The target was a DUF167 domain-containing protein from Archaea.

Target sequence: MKIKVRVKPNSEEQSVEKISSELFSEKGFDGLYFVRLKSSVEEGKANLELIKVLVRYFGREVKIKSGFTSRTKIVWVED

Starting antibody Fv, with the heavy (H:) and light (L:) chains each numbered sequentially: VH: QITLKESGPTLVKPTQTLTLTCTFSGFSASKSGFRISWIRQPPGKALEWLALILFKDLKDNNPSLKSRLTVTKDTSKNQVVLTMTNMDPVDTATYYCARALPGNLLEYWGQGTLVTVSS VL: DIQMTQSPSSLSTSVGDRVTITCRASQGIRKALAWYQQKPGKAPKLLIYEASKLQSGVASRFSGSGSGTDFTFTISSLQPEDVATYFCQQGGSLHTTFGQGTKLEIK

Predicted starting complex, target first:
Amino acid sequence: MKIKVRVKPNSEEQSVEKISSELFSEKGFDGLYFVRLKSSVEEGKANLELIKVLVRYFGREVKIKSGFTSRTKIVWVED
Amino acid sequence: QITLKESGPTLVKPTQTLTLTCTFSGFSASKSGFRISWIRQPPGKALEWLALILFKDLKDNNPSLKSRLTVTKDTSKNQVVLTMTNMDPVDTATYYCARALPGNLLEYWGQGTLVTVSS
Amino acid sequence: DIQMTQSPSSLSTSVGDRVTITCRASQGIRKALAWYQQKPGKAPKLLIYEASKLQSGVASRFSGSGSGTDFTFTISSLQPEDVATYFCQQGGSLHTTFGQGTKLEIK
């Protein structure tokens, strides 16, 4: 499945929140997720942290498809 | 149909190591989406999440229990094993394994096993 | 960790009555909240997920509402088989936590 992820870096705790399907409906996407990360995006470490956090949340393999330097990313989650 | 069942000792002495086995059916430990959590409930008290194991060797433990917990899986036997060291009377609880969905939703539960820690 | 405070801790009421149980999170979790029913001597059963969505096979008299930090679980008309402990669970953080439960009894 393909999802949109909005990242908030520099947080005290990691979190993943699915935005309600009533608040998000966009063709070609299976959902929108708000993710808090501890890392700063400026050091590039945030993308590695994001993958780890999403793998723990979904229990599935995860790849960033686009938006590597953006707060909004397109992510593939294995079906 | 999905089922889970906990097995192991029901009585453990303080300082001993507890080993519990979760035997499951209806899904595979080798497939993406495999996700089992361990949860405990002291008598009359709230549930406490203990540990999570994923389809690969990825795992996550409750930090409040530090390094007391080890979780492993045996894909060929459809089993997940929880090991908890240095047991204390406060660890007396019913222990559950459950199949977890994204967001830690616990859709399918085992029946639970009561473990009493006593001299 | 996100603390879940549940109210009341116990409740005794009559068949047919409306039951309301509340749960408060120590920080915002949007709609990442589930409600469970646990009958004596049994494992918990998932009733409601995403604050308000009814799990398949669950009776329509059960409902949930809320977002952010304040959540409500409702039984519209209490039935004898609803005697159980009810509790909430937050899924907003990776380390899930549970409310302490509400023991529901019938007068």

All structures and effects on binding described here were predicted by computation, not measured.

The first candidate carried L:R30Y, and its predicted effect was positive. In CDR-L1, the arginine had rested against target E17 and I19 and formed a salt bridge with E17. The tyrosine gave up that charge pair but lay across target E17, K18, I19 and L23 and hydrogen-bonded to the backbone of S20. This broader fit may have outweighed the loss of the salt bridge, along with that between H:D60 and target R56. The candidate became the working design.

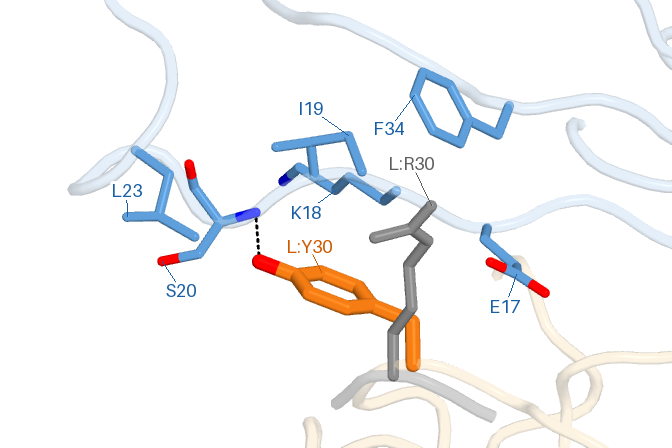
L:R30Y beside target E17, K18, I19, S20 and L23, with the old side chain in gray, the new one in orange and target residues in blue. Only one of the repeated predictions is pictured each time, with dashes for its possible hydrogen bonds; the text goes by what most predictions agree on, which may be fewer bonds.

H:L54W, in CDR-H2, had a negative predicted effect. The leucine had sat against V55 and R56 of the target helix, whereas the tryptophan touched V55 and G59. Although H:D60 regained its salt bridge to target R56, the large, rigid indole may have suited this surface less well than an aliphatic side chain. The leucine was retained.

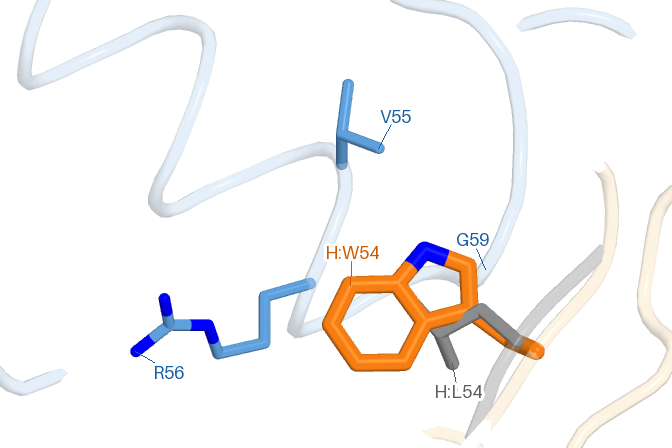
H:L54W with target V55, R56 and G59.

For H:R35F+H:L54V, the predicted effect was strongly positive. The CDR-H1 arginine had hydrogen-bonded to the backbone of target R56 and Y57; the phenylalanine instead lay against F58 and G59, where the helix ends. The valine kept the leucine's contacts with target V55 and R56 and added G59, and the H:D60 salt bridge returned. An uncharged ring plausibly suited this patch better than a positive charge near target R56 and R60, but neither mutation was tested alone. Both entered the working design.

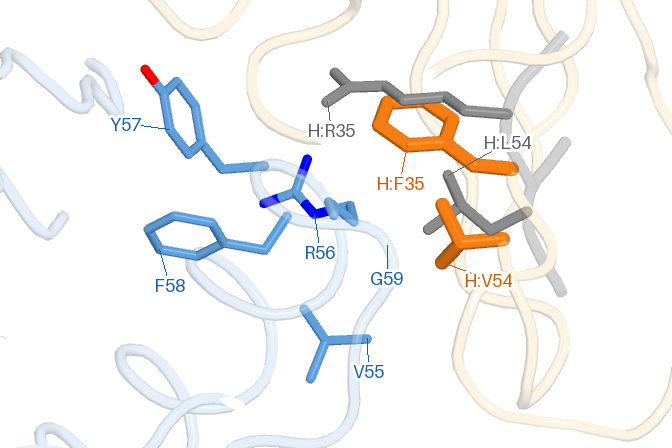
H:R35F+H:L54V along target V55 through G59.

The next candidate, H:D60G+L:L94F, was about neutral in its predicted effect. Glycine lost the aspartate's packing and salt bridge with target R56. In CDR-L3, where leucine had touched target V16 and R56, phenylalanine also reached Q14, S15, V53 and Y57. A loss on one chain may have been offset by a gain on the other, and the pair was not adopted.

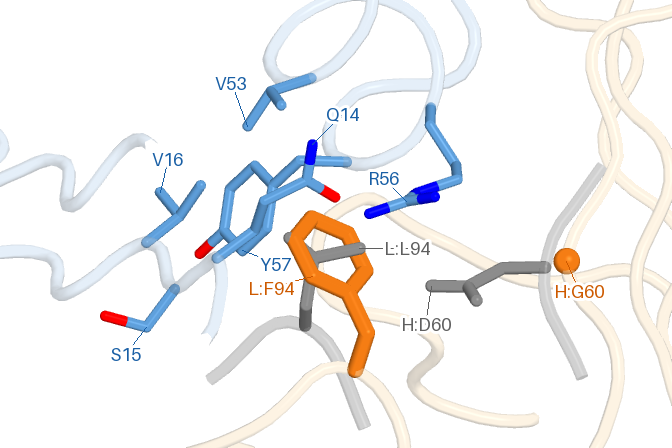
H:D60G+L:L94F with target Q14, S15, V16, V53, R56 and Y57.

A strongly negative predicted effect followed from H:L52W+L:G91L. Position H:52 only grazed target R56 with either side chain. L:G91 had made a backbone hydrogen bond to target Y57, which the leucine exchanged for a marginal contact with V16. H:F35 also came away from target F58 and G59, suggesting that the added bulk disturbed the seating of neighboring loops. Both mutations were set aside.

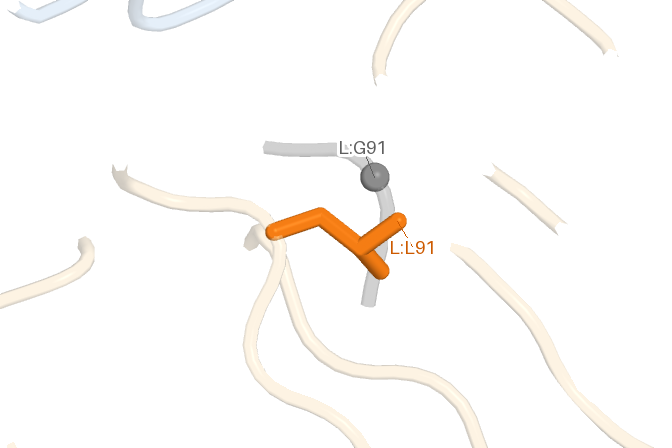
L:G91L, with no target residue near enough to be drawn.

With H:S32R in CDR-H1, the predicted effect was large and negative. The serine had hydrogen-bonded to target E78 and the backbone of E61. Arginine formed a salt bridge with E78, but the bond to E61 disappeared, as did the packing of H:F35 on target F58 and G59 and of H:V54 on R56. A small polar residue apparently fitted here better than a long one of complementary charge, and serine stayed.

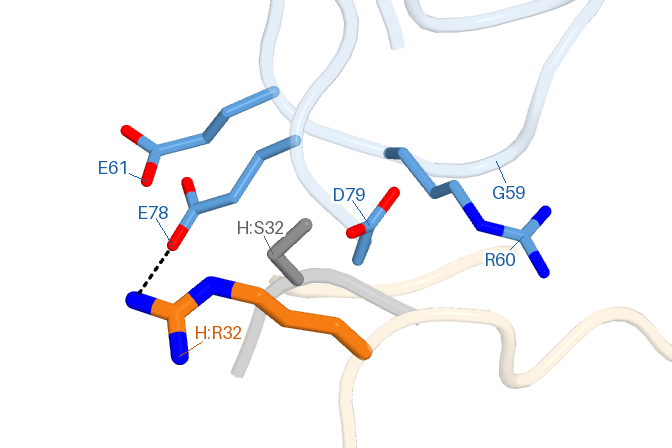
H:S32R near target G59, R60, E61 and E78.

H:L52W+L:Y30K gave a strongly negative predicted effect. In the working design, H:L52 had only brushed target R56, while L:Y30 lay against K18, I19 and S20. The candidate could not be placed reliably on the target, so no new contacts were available to explain the result, and it was dropped. Both candidates containing H:L52W fared poorly, which cast suspicion on the tryptophan without isolating it.

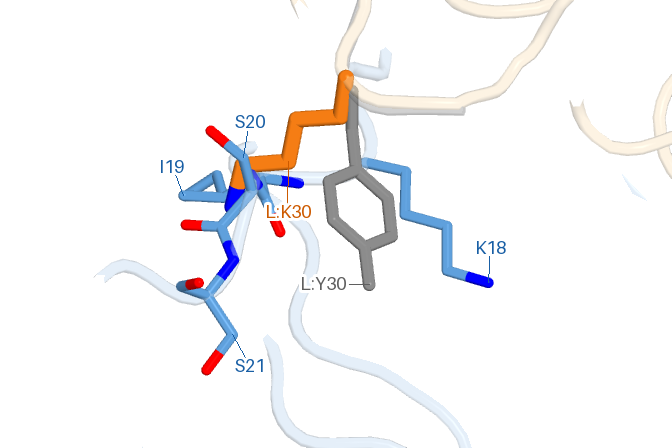
L:Y30K laid onto the working design's pose, beside target K18, I19, S20 and S21.

Restoring arginine with L:Y30R left predicted binding essentially unchanged. The tyrosine's contacts with target K18, I19 and S20 gave way to packing on I19 and F34 and a salt bridge with E17. Further salt bridges joined L:K31 to target E22 and L:E50 to K18, while hydrogen bonds to target E78 and Y57 were lost. The earlier advantage of tyrosine thus seemed to depend on the rest of the interface. It remained in the working design.

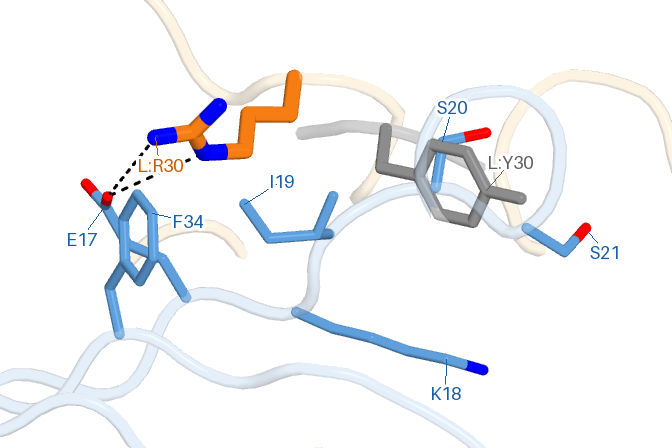
L:Y30R with target E17, K18, I19, S20 and F34.

The predicted effect of H:V54L+H:K56N, both in CDR-H2, was positive. Leucine touched target V55, R56 and G59, just as valine had, while asparagine gave up the lysine's salt bridge with E61 and only skimmed V55. Farther away, L:Y30 regained its contact with target E17 and its hydrogen bond to the S20 backbone. Leucine may have filled its site more fully, but the contacts did not clearly explain the gain or assign it to either mutation. This candidate became the working design.

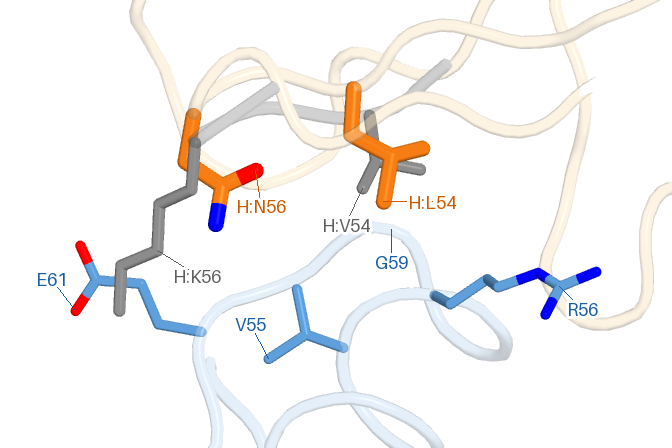
H:V54L+H:K56N with target V55, R56, G59 and E61.

At the intervening position, H:F55E had a strongly negative predicted effect. The phenylalanine had covered target V55, G59, R60 and E61, spanning the helix end and the following loop. Glutamate made no stable contact, and H:S32 lost its hydrogen bond to the target E61 backbone. Removal of the ring, perhaps compounded by repulsion from E61, was the likely cause. The mutation was discarded.

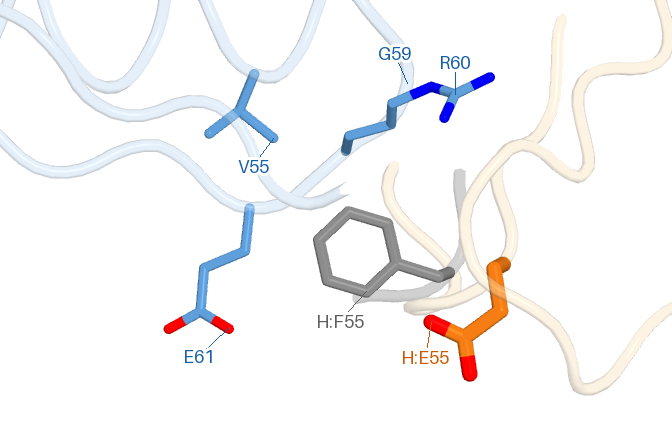
H:F55E beside target V55, G59, R60 and E61.

For H:F55Y, the predicted effect was roughly neutral. Tyrosine preserved the phenylalanine's contacts and added a hydrogen bond to the backbone of target E61. Together with the glutamate result, this suggested that the aromatic surface was what mattered; a new hydrogen bond often gains little when it replaces bonds to water. The working design kept phenylalanine.

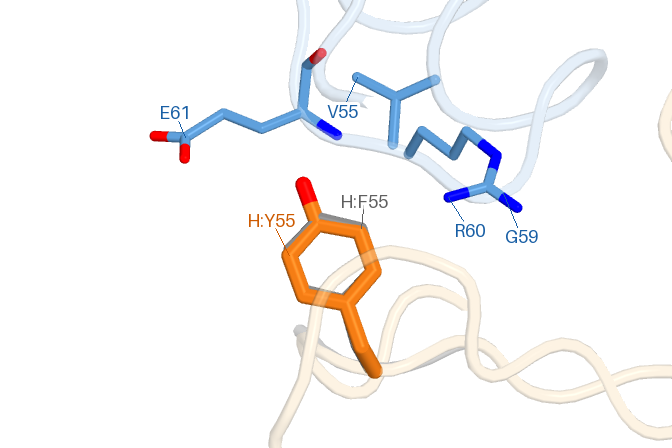
H:F55Y beside target V55, G59, R60 and E61.

Combining H:F35Q+L:Y30S produced a negative predicted effect. The phenylalanine's packing on target F58 and G59 was replaced by glancing contacts with R56, Y57 and G59. Serine reached only target E17, losing the tyrosine's coverage of K18, I19 and S20 and its hydrogen bond to the backbone. Each mutation traded a broad ring for a smaller polar group, so either could have contributed. Neither was kept.

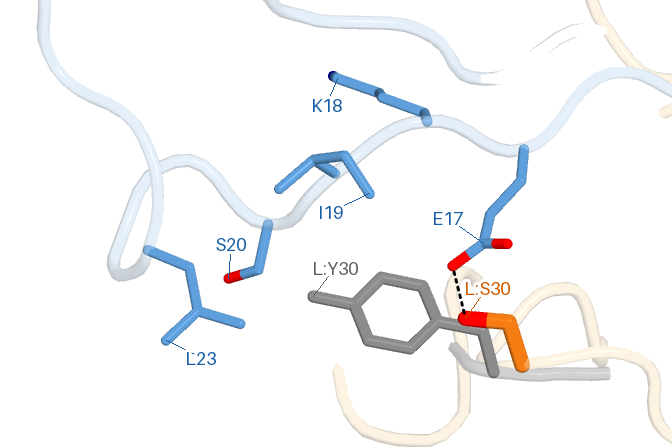
L:Y30S with target E17, K18, I19, S20 and L23.

In CDR-L3, L:L94N+L:H95W was strongly negative in its predicted effect. The leucine had leaned on target R56; asparagine touched both Q14 and R56 and made hydrogen bonds to them. Tryptophan, like the histidine before it, stayed at the margin of target R56, and it also grazed E13. These contacts did not account for the result, although burying an amide or accommodating an indole may have been costly. The working design was unchanged.

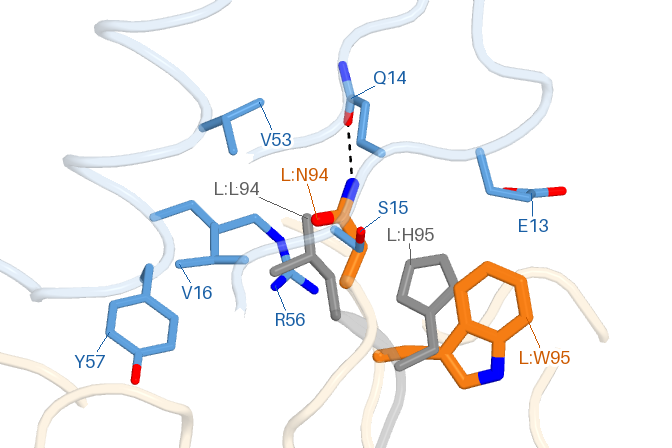
L:L94N+L:H95W near target E13, Q14, V16, R56 and Y57.

The candidate H:D60N+H:P102W had a large negative predicted effect and was not retained. The aspartate had paired with target R56, and the CDR-H3 proline had rested on F58. No dependable arrangement of the new complex emerged. Loss of the charge, crowding by tryptophan and removal of the proline's constraint on the loop were all possible causes.

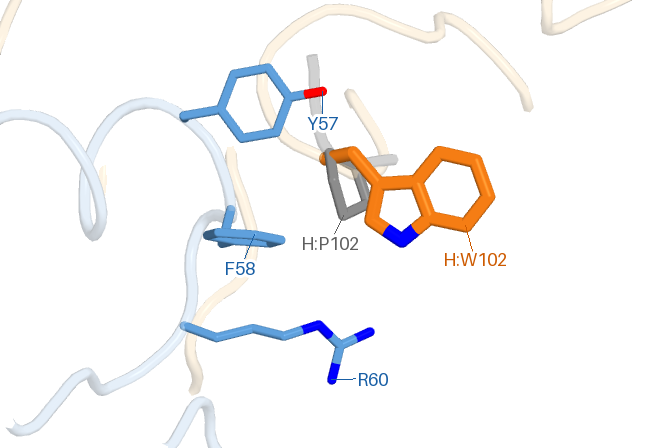
H:P102W laid onto the working design's pose, beside target Y57, F58 and R60.

With H:L54P+H:L58Y, the predicted effect was negative. Proline kept only target V55 from the leucine's contacts with V55, R56 and G59. At H:58, packing on target R56 gave way to packing on K52 and V55 and a backbone hydrogen bond to R56. H:D60 lost its salt bridge, consistent with a rearranged CDR-H2 whose new contacts did not repay the old ones. Both leucines stayed.

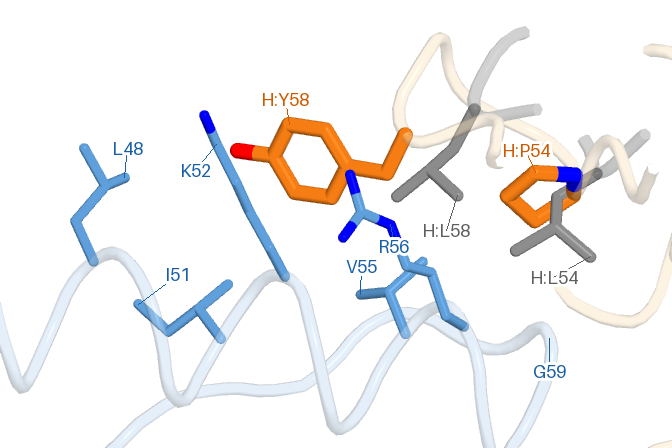
H:L54P+H:L58Y with target K52, V55, R56 and G59.

For H:D60L+H:G103L, the predicted effect was strongly negative. The aspartate had formed its salt bridge with target R56, and the CDR-H3 glycine had shared a main-chain hydrogen bond with Y57. The modelled placement of this candidate was too uncertain to yield new contacts. Leucine could not balance the arginine's charge, and in place of glycine it may have crowded the target helix or altered the loop's shape. Neither mutation was carried forward.

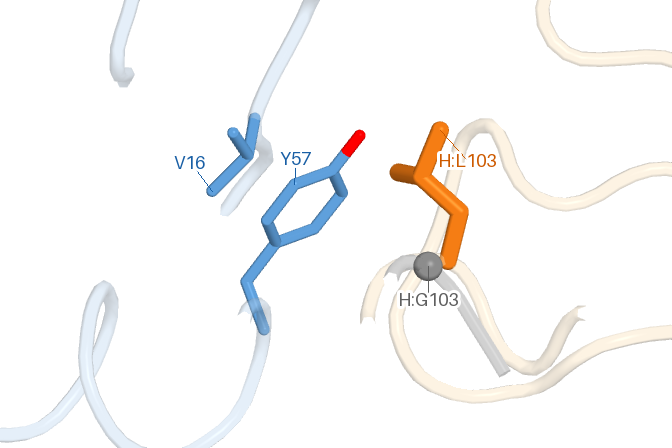
H:G103L laid onto the working design's pose, beside target V16 and Y57.

H:L58S+H:D60T had a negative predicted effect. Both original side chains had lain against target R56. Serine scarcely reached it, while threonine stayed in contact but offered a hydrogen bond in place of the salt bridge. The target arginine was probably less well enclosed and its charge less well balanced, and the pair was rejected.

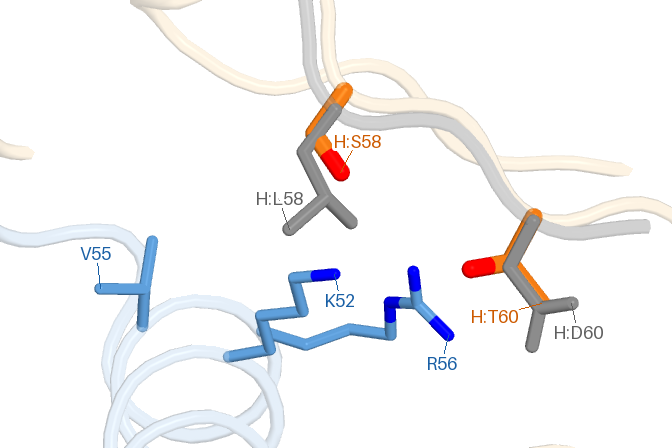
H:L58S+H:D60T with target K52, V55 and R56.

For the single mutation H:D60I, the predicted effect was large and negative. Isoleucine still touched target R56 but could not form the aspartate's salt bridge, and H:F55 lost contact with target V55. Because glycine had been tolerated here alongside L:L94F, the missing charge may not have been the whole cause: a branched hydrocarbon beside the charged arginine could have carried its own penalty. Aspartate was retained.

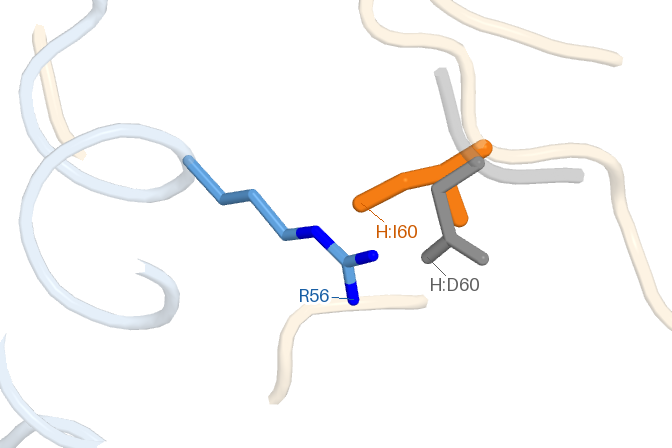
H:D60I beside target R56.

The best design overall was the one reached with H:V54L+H:K56N. With leucine back at H:54, it differed from the start by H:R35F+H:K56N+L:R30Y. Its predicted binding was far better than that of the starting antibody, and its interface was modelled with confidence.

Final sequences: VH: QITLKESGPTLVKPTQTLTLTCTFSGFSASKSGFFISWIRQPPGKALEWLALILFNDLKDNNPSLKSRLTVTKDTSKNQVVLTMTNMDPVDTATYYCARALPGNLLEYWGQGTLVTVSS VL: DIQMTQSPSSLSTSVGDRVTITCRASQGIYKALAWYQQKPGKAPKLLIYEASKLQSGVASRFSGSGSGTDFTFTISSLQPEDVATYFCQQGGSLHTTFGQGTKLEIK

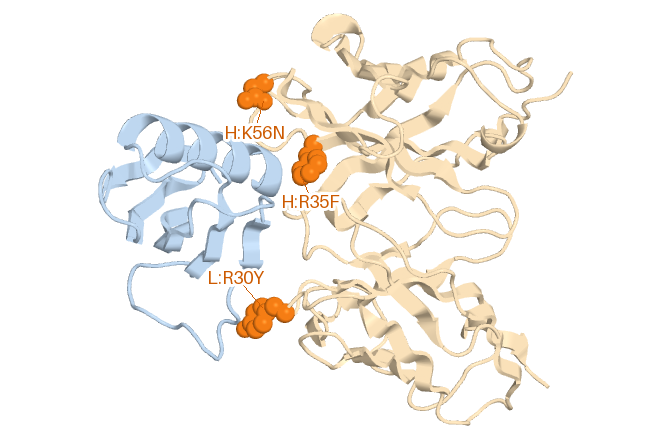
The final complex, with the target in pale blue, the binder in pale orange and the side chains of H:F35, H:N56 and L:Y30 as orange spheres.

The predictions favored a binder that covered the end of the target helix and the following loop, from V55 to E61. This meant phenylalanine at H:35, a medium-sized aliphatic side chain at H:54 and phenylalanine or tyrosine at H:55. Target R56 was best met by aspartate at H:60, flanked by leucines at H:58 and L:94. Along target E17 to S20, tyrosine at L:30 was preferred, although arginine matched it in one background.

The compact residues H:S32, H:G33, H:P102 and H:G103 completed the fit, probably by allowing a close approach to the target backbone. The predictions argued against arginine at H:32, tryptophan at H:54, glutamate at H:55 and a large hydrophobic residue at H:60. Added bulk at H:52, H:102, H:103, L:91 and L:95 also appeared unfavorable, though it was only tried in pairs. An extra salt bridge or hydrogen bond did not by itself improve predicted binding, least of all when it came at the expense of packing on the helix end.